# Redesigning a minibinder against an Aspergillus saposin B-type domain-containing protein

Target sequence: MAFCADCLAYVRDVDAMFRENGRAWANHQFFRYALDKSCRGQLLIRGHCPQYRRRFREQPGRYMTQLDRPYEACRAIAACK

Starting binder: MSPKELEKKLDSRVLMALDYYDWLIAQLPDPKVVKILKNKVKEAMGLPYKERYKAMEEIERLYKEAIPN

In silico complex, binder last:
């Protein structure tokens, strides 16, 4: 399940940016920033992270609360079963 | 955590904040304002980390003044 595994790695990267921020700016704009900045390197080359980014942007309030549970977040966007 | 490790951690957050403002600034409608503010972000990135926090605070203030409404 390469698609699922890539989603998990993506969410971990996004969550790391929230933790580094100290979650003081935990808002929808910072979430969009983190989604953009985490779509890089091998995740970008494999071409999947634009799709994860688009799906996560649809409900920021919901998905921002799931960043510390990558599998749950990725199941919610149907990247993992 | 040593005082040096704490200072680097705090500066890492300031560097992230500057990059975040660069991202926000890029979305402003007036390209002249975007160019001016992005240059200020570049200048702040080049400052010694002891001075960078104050520069970041100034950029935040200027960004808030540049928001329409």
């Amino acid at each position: 399940m390469a698609f699922c595994a890539d989603c998990l790695a993506y969410v971990r990267d996004v969550d790391a940016m929230f933790r580094e921020n100290g979650r003081a700016w935990a808002n929808h704009q910072f979430f969009r920033y983190a989604l953009d900045k985490s779509c890089r390197g091998q995740l970008l080359i494999r071409g999947h992270c634009p799709q994860y980014r688009r799906r996560f942007r649809e409900q920021p309030g919901r998905y921002m609360t799931q960043l510390d549970r990558p599998y749950e977040a990725c199941r919610a966007i149907a990247a993992c079963k | 955590m040593s005082p040096k490790e704490l200072e680097k951690k705090l500066d890492s957050r300031v560097l992230m904040a500057l990059d975040y403002y660069d991202w926000l600034i890029a979305q402003l409608p007036d390209p002249k304002v975007v160019k001016i503010l992005k240059n200020k972000v570049k200048e702040a990135m080049g400052l010694p980390y002891k001075e960078r926090y104050k520069a970041m605070e100034e950029i935040e203030r200027l960004y808030k003044e540049a928001i329409p409404n």

Nothing here was measured: all structures and binding effects came from computational prediction.

## R13F/Y20L/L24Y

R13F/Y20L/L24Y was likely very detrimental to binding, relative to the starting design. On the binder's first helix, R13 had hydrogen-bonded to the backbone of target E20, Y20 had rested against target Q29, F30 and Y33, and L24 had met target Q29. The replacements removed a hydrogen-bond donor and reshaped two packing side chains, but with no reliable docking I could not separate their effects.

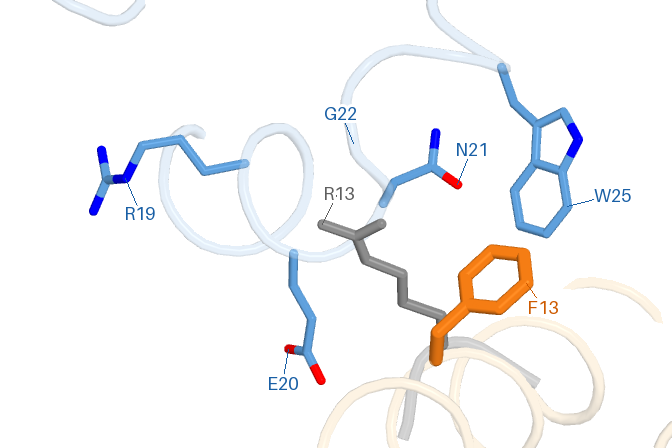
R13F laid onto the earlier pose near target E20, N21 and W25, with the old side chain gray, the new orange and target residues blue. Here and below, any dashes link polar atoms that lie close in one sampled model; the text counts only contacts that most of the models share.

## Y20F/D30N/E60L

For the Y20F/D30N/E60L candidate, predicted binding improved, and it became the best design so far. F20 kept the tyrosine's partners and added target W25, suggesting that this largely aromatic patch suited a ring without a hydroxyl. D30N, in a loop, and E60L, on the third helix, each removed a negative charge. Neither made steady contact, though either may have contributed.

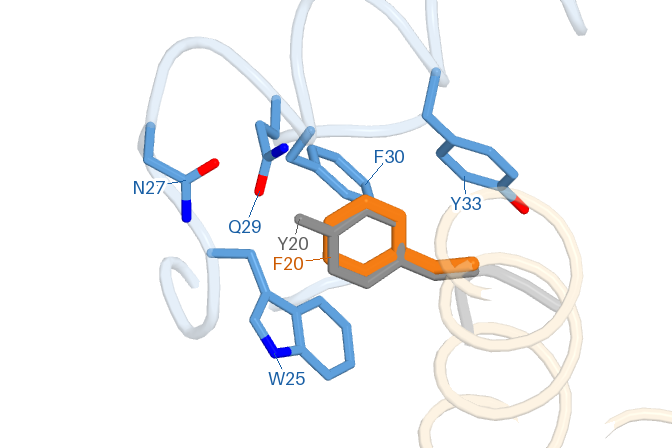
Y20F among target W25, Q29, F30 and Y33.

## F20Y/D22K/W23Y

All told, F20Y/D22K/W23Y was predicted to bind far more weakly, and could not be placed with confidence. It restored the hydroxyl at binder position 20, reversed a charge with no steady target partner, and shrank W23, which had lain against target R32 and Y33 and hydrogen-bonded to D36. The starting design had docked with Y20, so that reversion alone seemed an insufficient explanation.

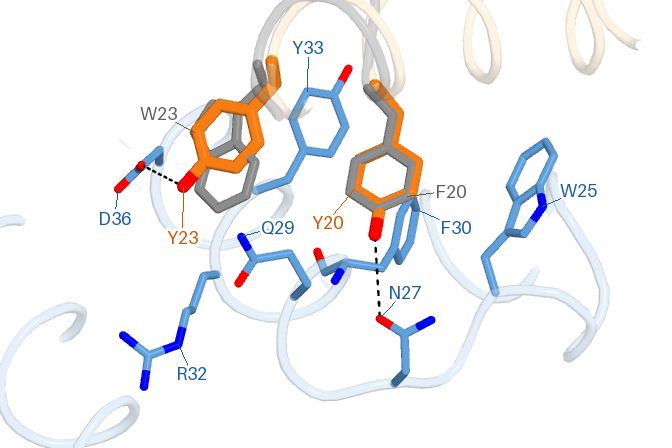
F20Y and W23Y beside target W25, F30, R32, Y33 and D36.

## Y21L/W23Y/I25E

Y21L/W23Y/I25E left the design a stronger predicted binder, and all three replacements were carried forward. Y23 preserved the tryptophan's contacts, including the hydrogen bond, and also packed against target D36. Tyrosine was therefore acceptable here, despite the previous candidate. Binder position 21 still only grazed target W25, and position 25 had no steady partner.

The pose also shifted. Binder M16 lost target M17, while on the third helix L60 reached target A24, and Y63 settled against target W25 and hydrogen-bonded to its backbone. This wider footprint plausibly explained the gain, although I could not trace it to one replacement.

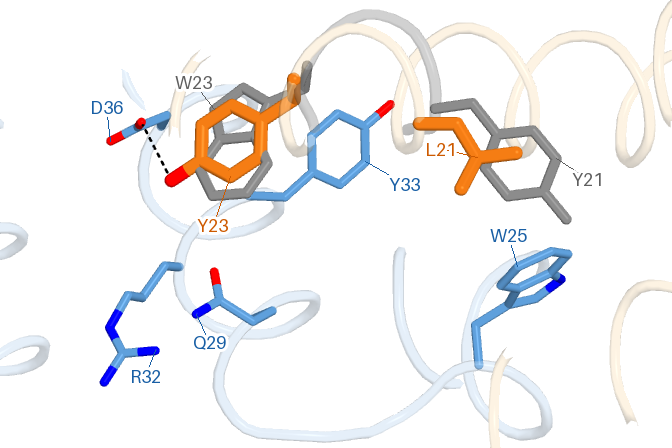
W23Y and Y21L near target W25, R32, Y33 and D36.

## D19Y/L24E/K64I

When D19Y/L24E/K64I was introduced, the prediction was much looser binding, with no dependable pose. Binder D19 had formed a salt bridge with target K37 and a hydrogen bond with target Y33, and tyrosine could not supply that charge. L24E put a carboxylate where leucine had met target Q29, while K64 had only brushed target A24. The salt bridge was my main suspect.

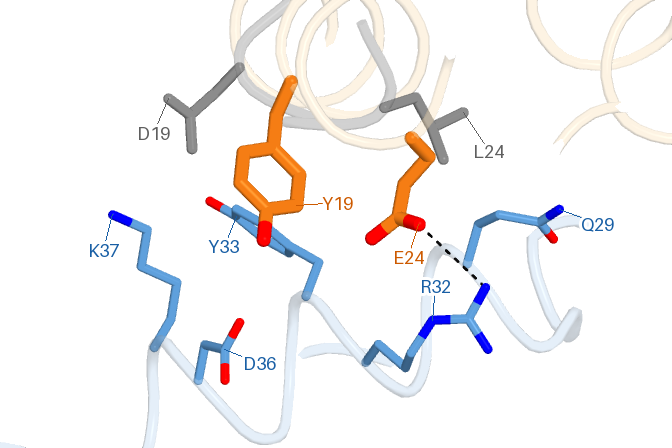
D19Y and L24E facing target Q29, Y33 and K37.

## R13I/D19E/P68E

R13I/D19E/P68E was likely much worse for binding than the best design so far. Binder position 13 remained marginal, beside target E20 and N21. The longer E19 kept the salt bridge and hydrogen bond but no longer packed against target Y33. In the binder's tail, E68 gained a hydrogen bond to target N27, while I67 lost its own and N69 lost contacts with target H28. Either disturbance could have been costly.

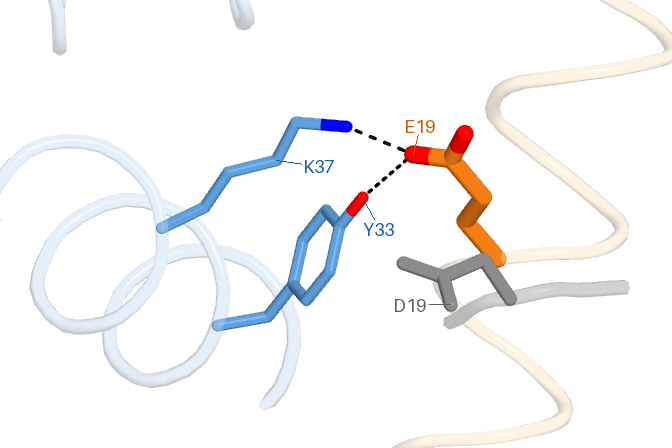
D19E with target Y33 and K37.

## M16F/L28F/L60A

For M16F/L28F/L60A, binding probably persisted about unchanged, and the candidate was not kept. On the first helix, M16 had reached target N21, W25 and F30, whereas the stiffer phenylalanine met only N21. A60 still contacted target A24 and W25, and the binder's loop residue 28 remained peripheral. New third-helix contacts with target W25, A26 and N27 may have offset the losses, which included N69's hydrogen bond to target H28.

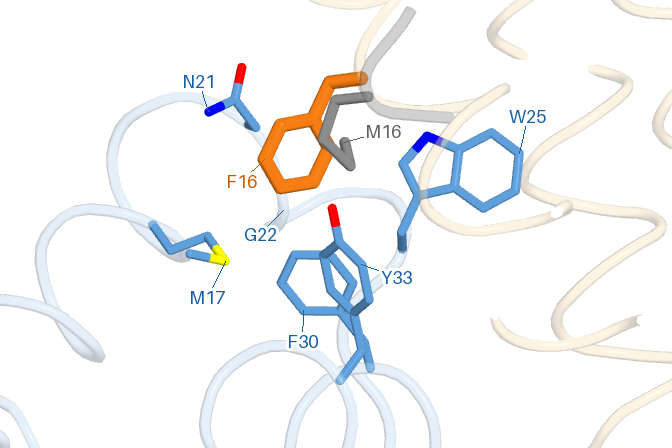
M16F near target N21, W25 and F30.

## A17L/F20E/L21F

Overall, A17L/F20E/L21F was expected to bind far more weakly, and no convincing complex emerged. All three first-helix positions had faced target W25, although L21 only just reached it. Glutamate put a charge where F20 had sat among aromatic rings, probably an expensive exchange, and the larger side chains at 17 and 21 may have added crowding.

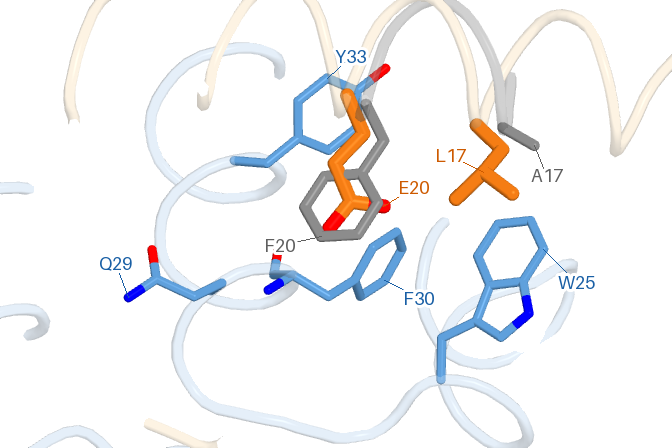
F20E and A17L beside target W25, Q29, F30 and Y33.

## M16L/V33E/L60E

M16L/V33E/L60E made for a weaker predicted binder. The branched L16 kept target N21 but traded W25 and F30 for Y33. E60 still met target A24 and W25, though a carboxylate presumably suited those nonpolar surfaces poorly. Binder position 33, on the second helix, made no steady contact, and N69 again lost a hydrogen bond to target H28.

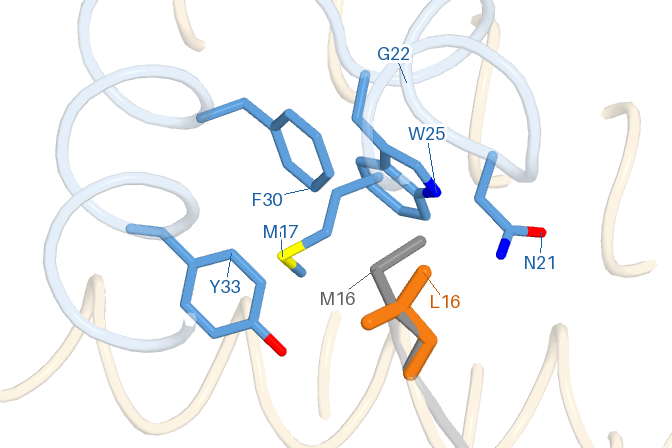
M16L among target N21, W25, F30 and Y33.

## S12N/A17G/Y63F

With S12N/A17G/Y63F, modelled binding loosened. F63 packed against target W25 and N27 but, lacking a hydroxyl, lost the tyrosine's hydrogen bonds to both. G17 gave up the methyl group that had met target W25, and glycine also tends to destabilize helices. N12 lost a faint contact with target N21. The first two losses seemed the likelier causes.

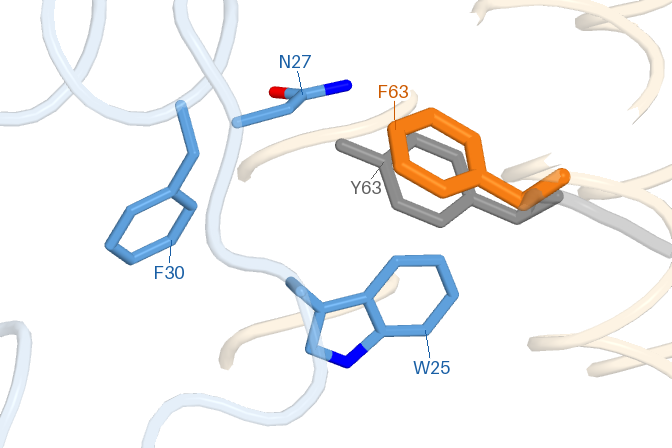
Y63F beside target W25, N27 and F30.

## F20M/L28V/L60F

F20M/L28V/L60F was likely detrimental compared with the best design so far. M20 held on to target W25, F30 and Y33 but lost Q29, so a flexible chain apparently replaced the ring only in part. V28 drew away from target Q29. F60 kept the leucine's partners, but nearby Y63 lost its hydrogen bond to the backbone of target W25.

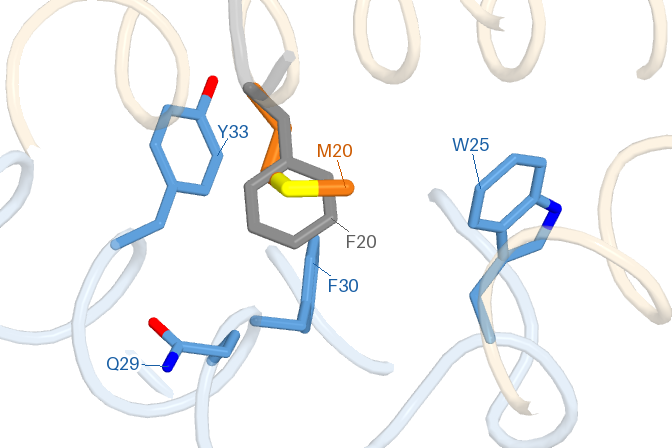
F20M among target W25, Q29, F30 and Y33.

## F20I/L21V/I59M

For F20I/L21V/I59M, predicted binding deteriorated sharply, leaving no trustworthy pose. Binder L21 and I59 had merely skimmed target W25, which pointed to the loss of F20. Isoleucine is hydrophobic, but it probably could not cover the same surface as a flat ring. Two beta-branched neighbours may also have weakened the helix.

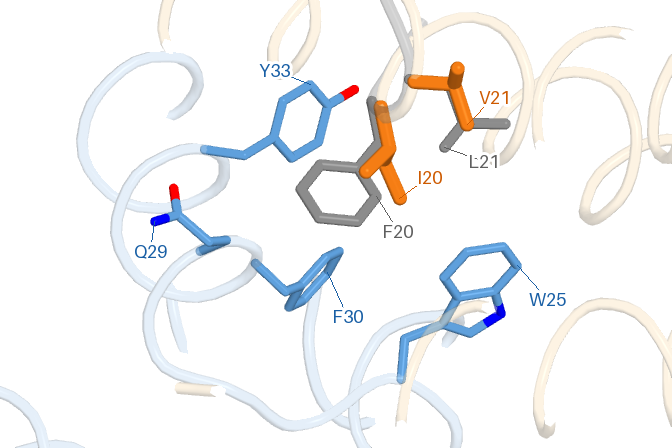
F20I and L21V near target W25, Q29, F30 and Y33.

## D19I/F20L/K64E

On balance, D19I/F20L/K64E was computed to bind far more weakly, and its placement was uncertain. It removed two adjacent anchors: the carboxylate that had paired with target K37 and the ring that had met target W25 and F30. Either loss might have sufficed. K64E reversed a charge at the interface's edge, near target A24.

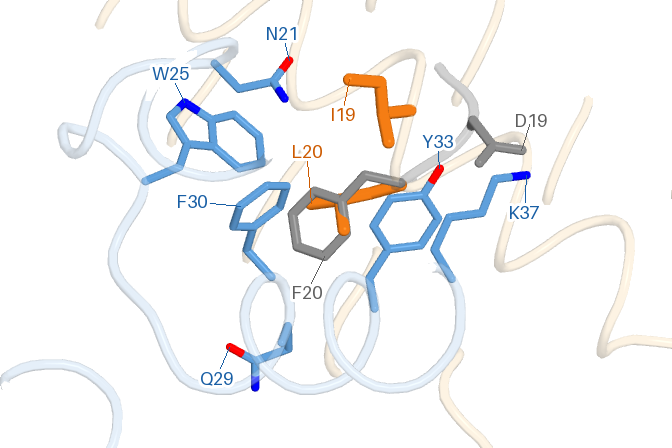
F20L and D19I facing target W25, F30, Y33 and K37.

## F20W/I59Y/N69S

F20W/I59Y/N69S left a much weaker predicted binder that did not dock convincingly. Tryptophan kept binder position 20 aromatic but may have been too large, particularly with a bulkier residue 59 also near target W25. N69S shortened the terminal residue, which had packed against and hydrogen-bonded to target H28.

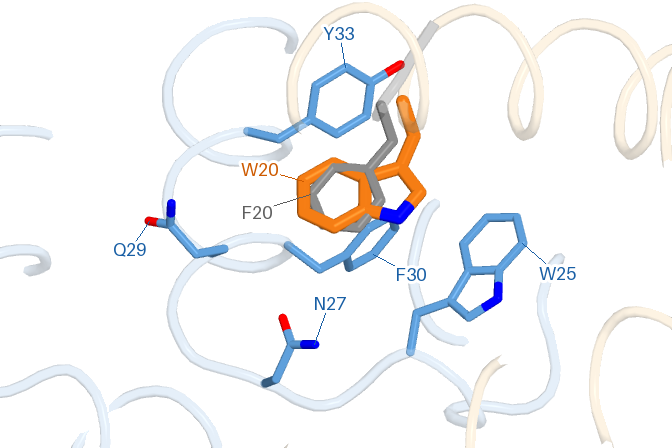
F20W beside target W25, Q29, F30 and Y33.

## D19N/Y23H/L60I

Introducing D19N/Y23H/L60I gave looser binding in the prediction. Asparagine is nearly the same shape as aspartate, yet N19 lost the salt bridge to target K37 and scarcely reached Y33, suggesting that the charge mattered. The smaller H23 kept the hydrogen bond to target D36 but lost R32. I60 retained the leucine's partners.

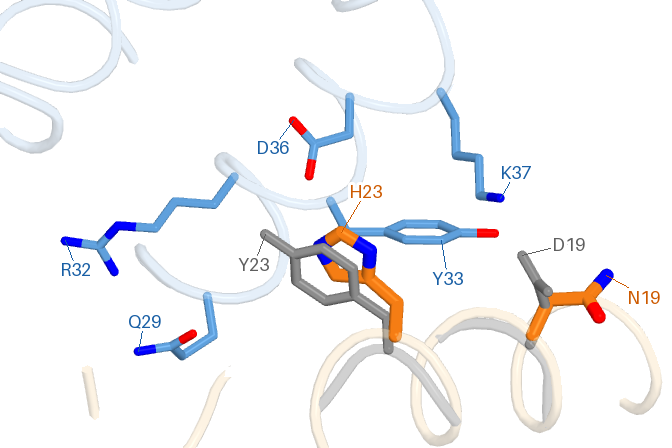
Y23H and D19N near target R32, Y33, D36 and K37.

## R13I/M45K/A66K

R13I/M45K/A66K was likely beneficial for binding, and it became the best design so far. I13 lightly touched target N21 and W25 rather than E20 and N21. The lysines, on the second and third helices, had no steady partners, and N69 lost a hydrogen bond to target H28, so the contacts did not explain the gain. The result did suggest that D19E or P68E, rather than R13I, had hurt the earlier candidate containing all three.

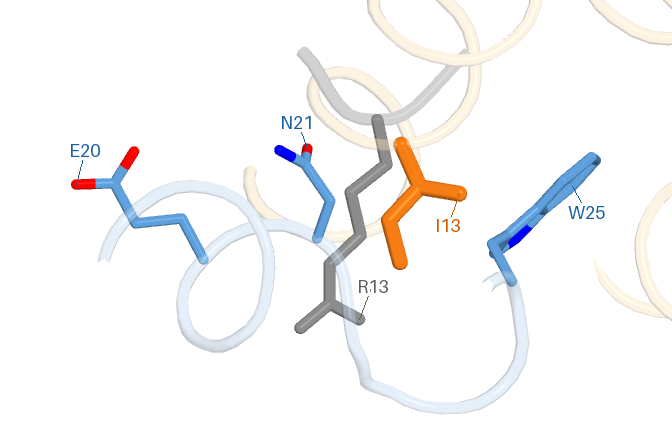
R13I near target E20, N21 and W25.

## What this target wants from a binder

That last candidate was the best overall, with a confidently modelled interface and far better predicted binding than the start. It carried R13I/Y20F/Y21L/W23Y/I25E/D30N/M45K/E60L/A66K.

Final binder: MSPKELEKKLDSIVLMALDFLDYLEAQLPNPKVVKILKNKVKEAKGLPYKERYKAMEEILRLYKEKIPN

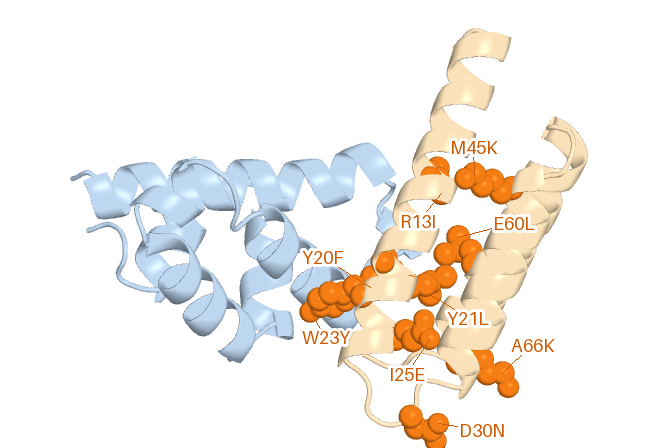
The whole final complex, with the target pale blue, the binder pale orange and side chains that differ from the start as orange spheres.

Because replacements always came in groups, the preferences at single positions remained inferences. On the first helix, the predictions favored phenylalanine at binder position 20, against target W25, Q29, F30 and Y33. They favored a short, charged aspartate at 19 for target K37 and Y33, and a hydrogen-bonding aromatic at 23, tyrosine in the best design, for target R32, Y33 and D36. Binder M16 and A17 added nonpolar packing around target W25, and L24 met target Q29.

On the third helix, they favored Y63, with its hydrogen bonds to target N27 and the W25 backbone, and a nonpolar residue at 60 beside target A24 and W25. Binder K64 also met target A24, while I67 and N69 held the tail against target N27 and H28.

The predictions argued against charged, aliphatic or oversized side chains at binder position 20, and against neutralizing or lengthening D19. Less firmly, they discouraged glycine at 17, glutamate at 24, 60 or 68, and removing the hydroxyl of Y63.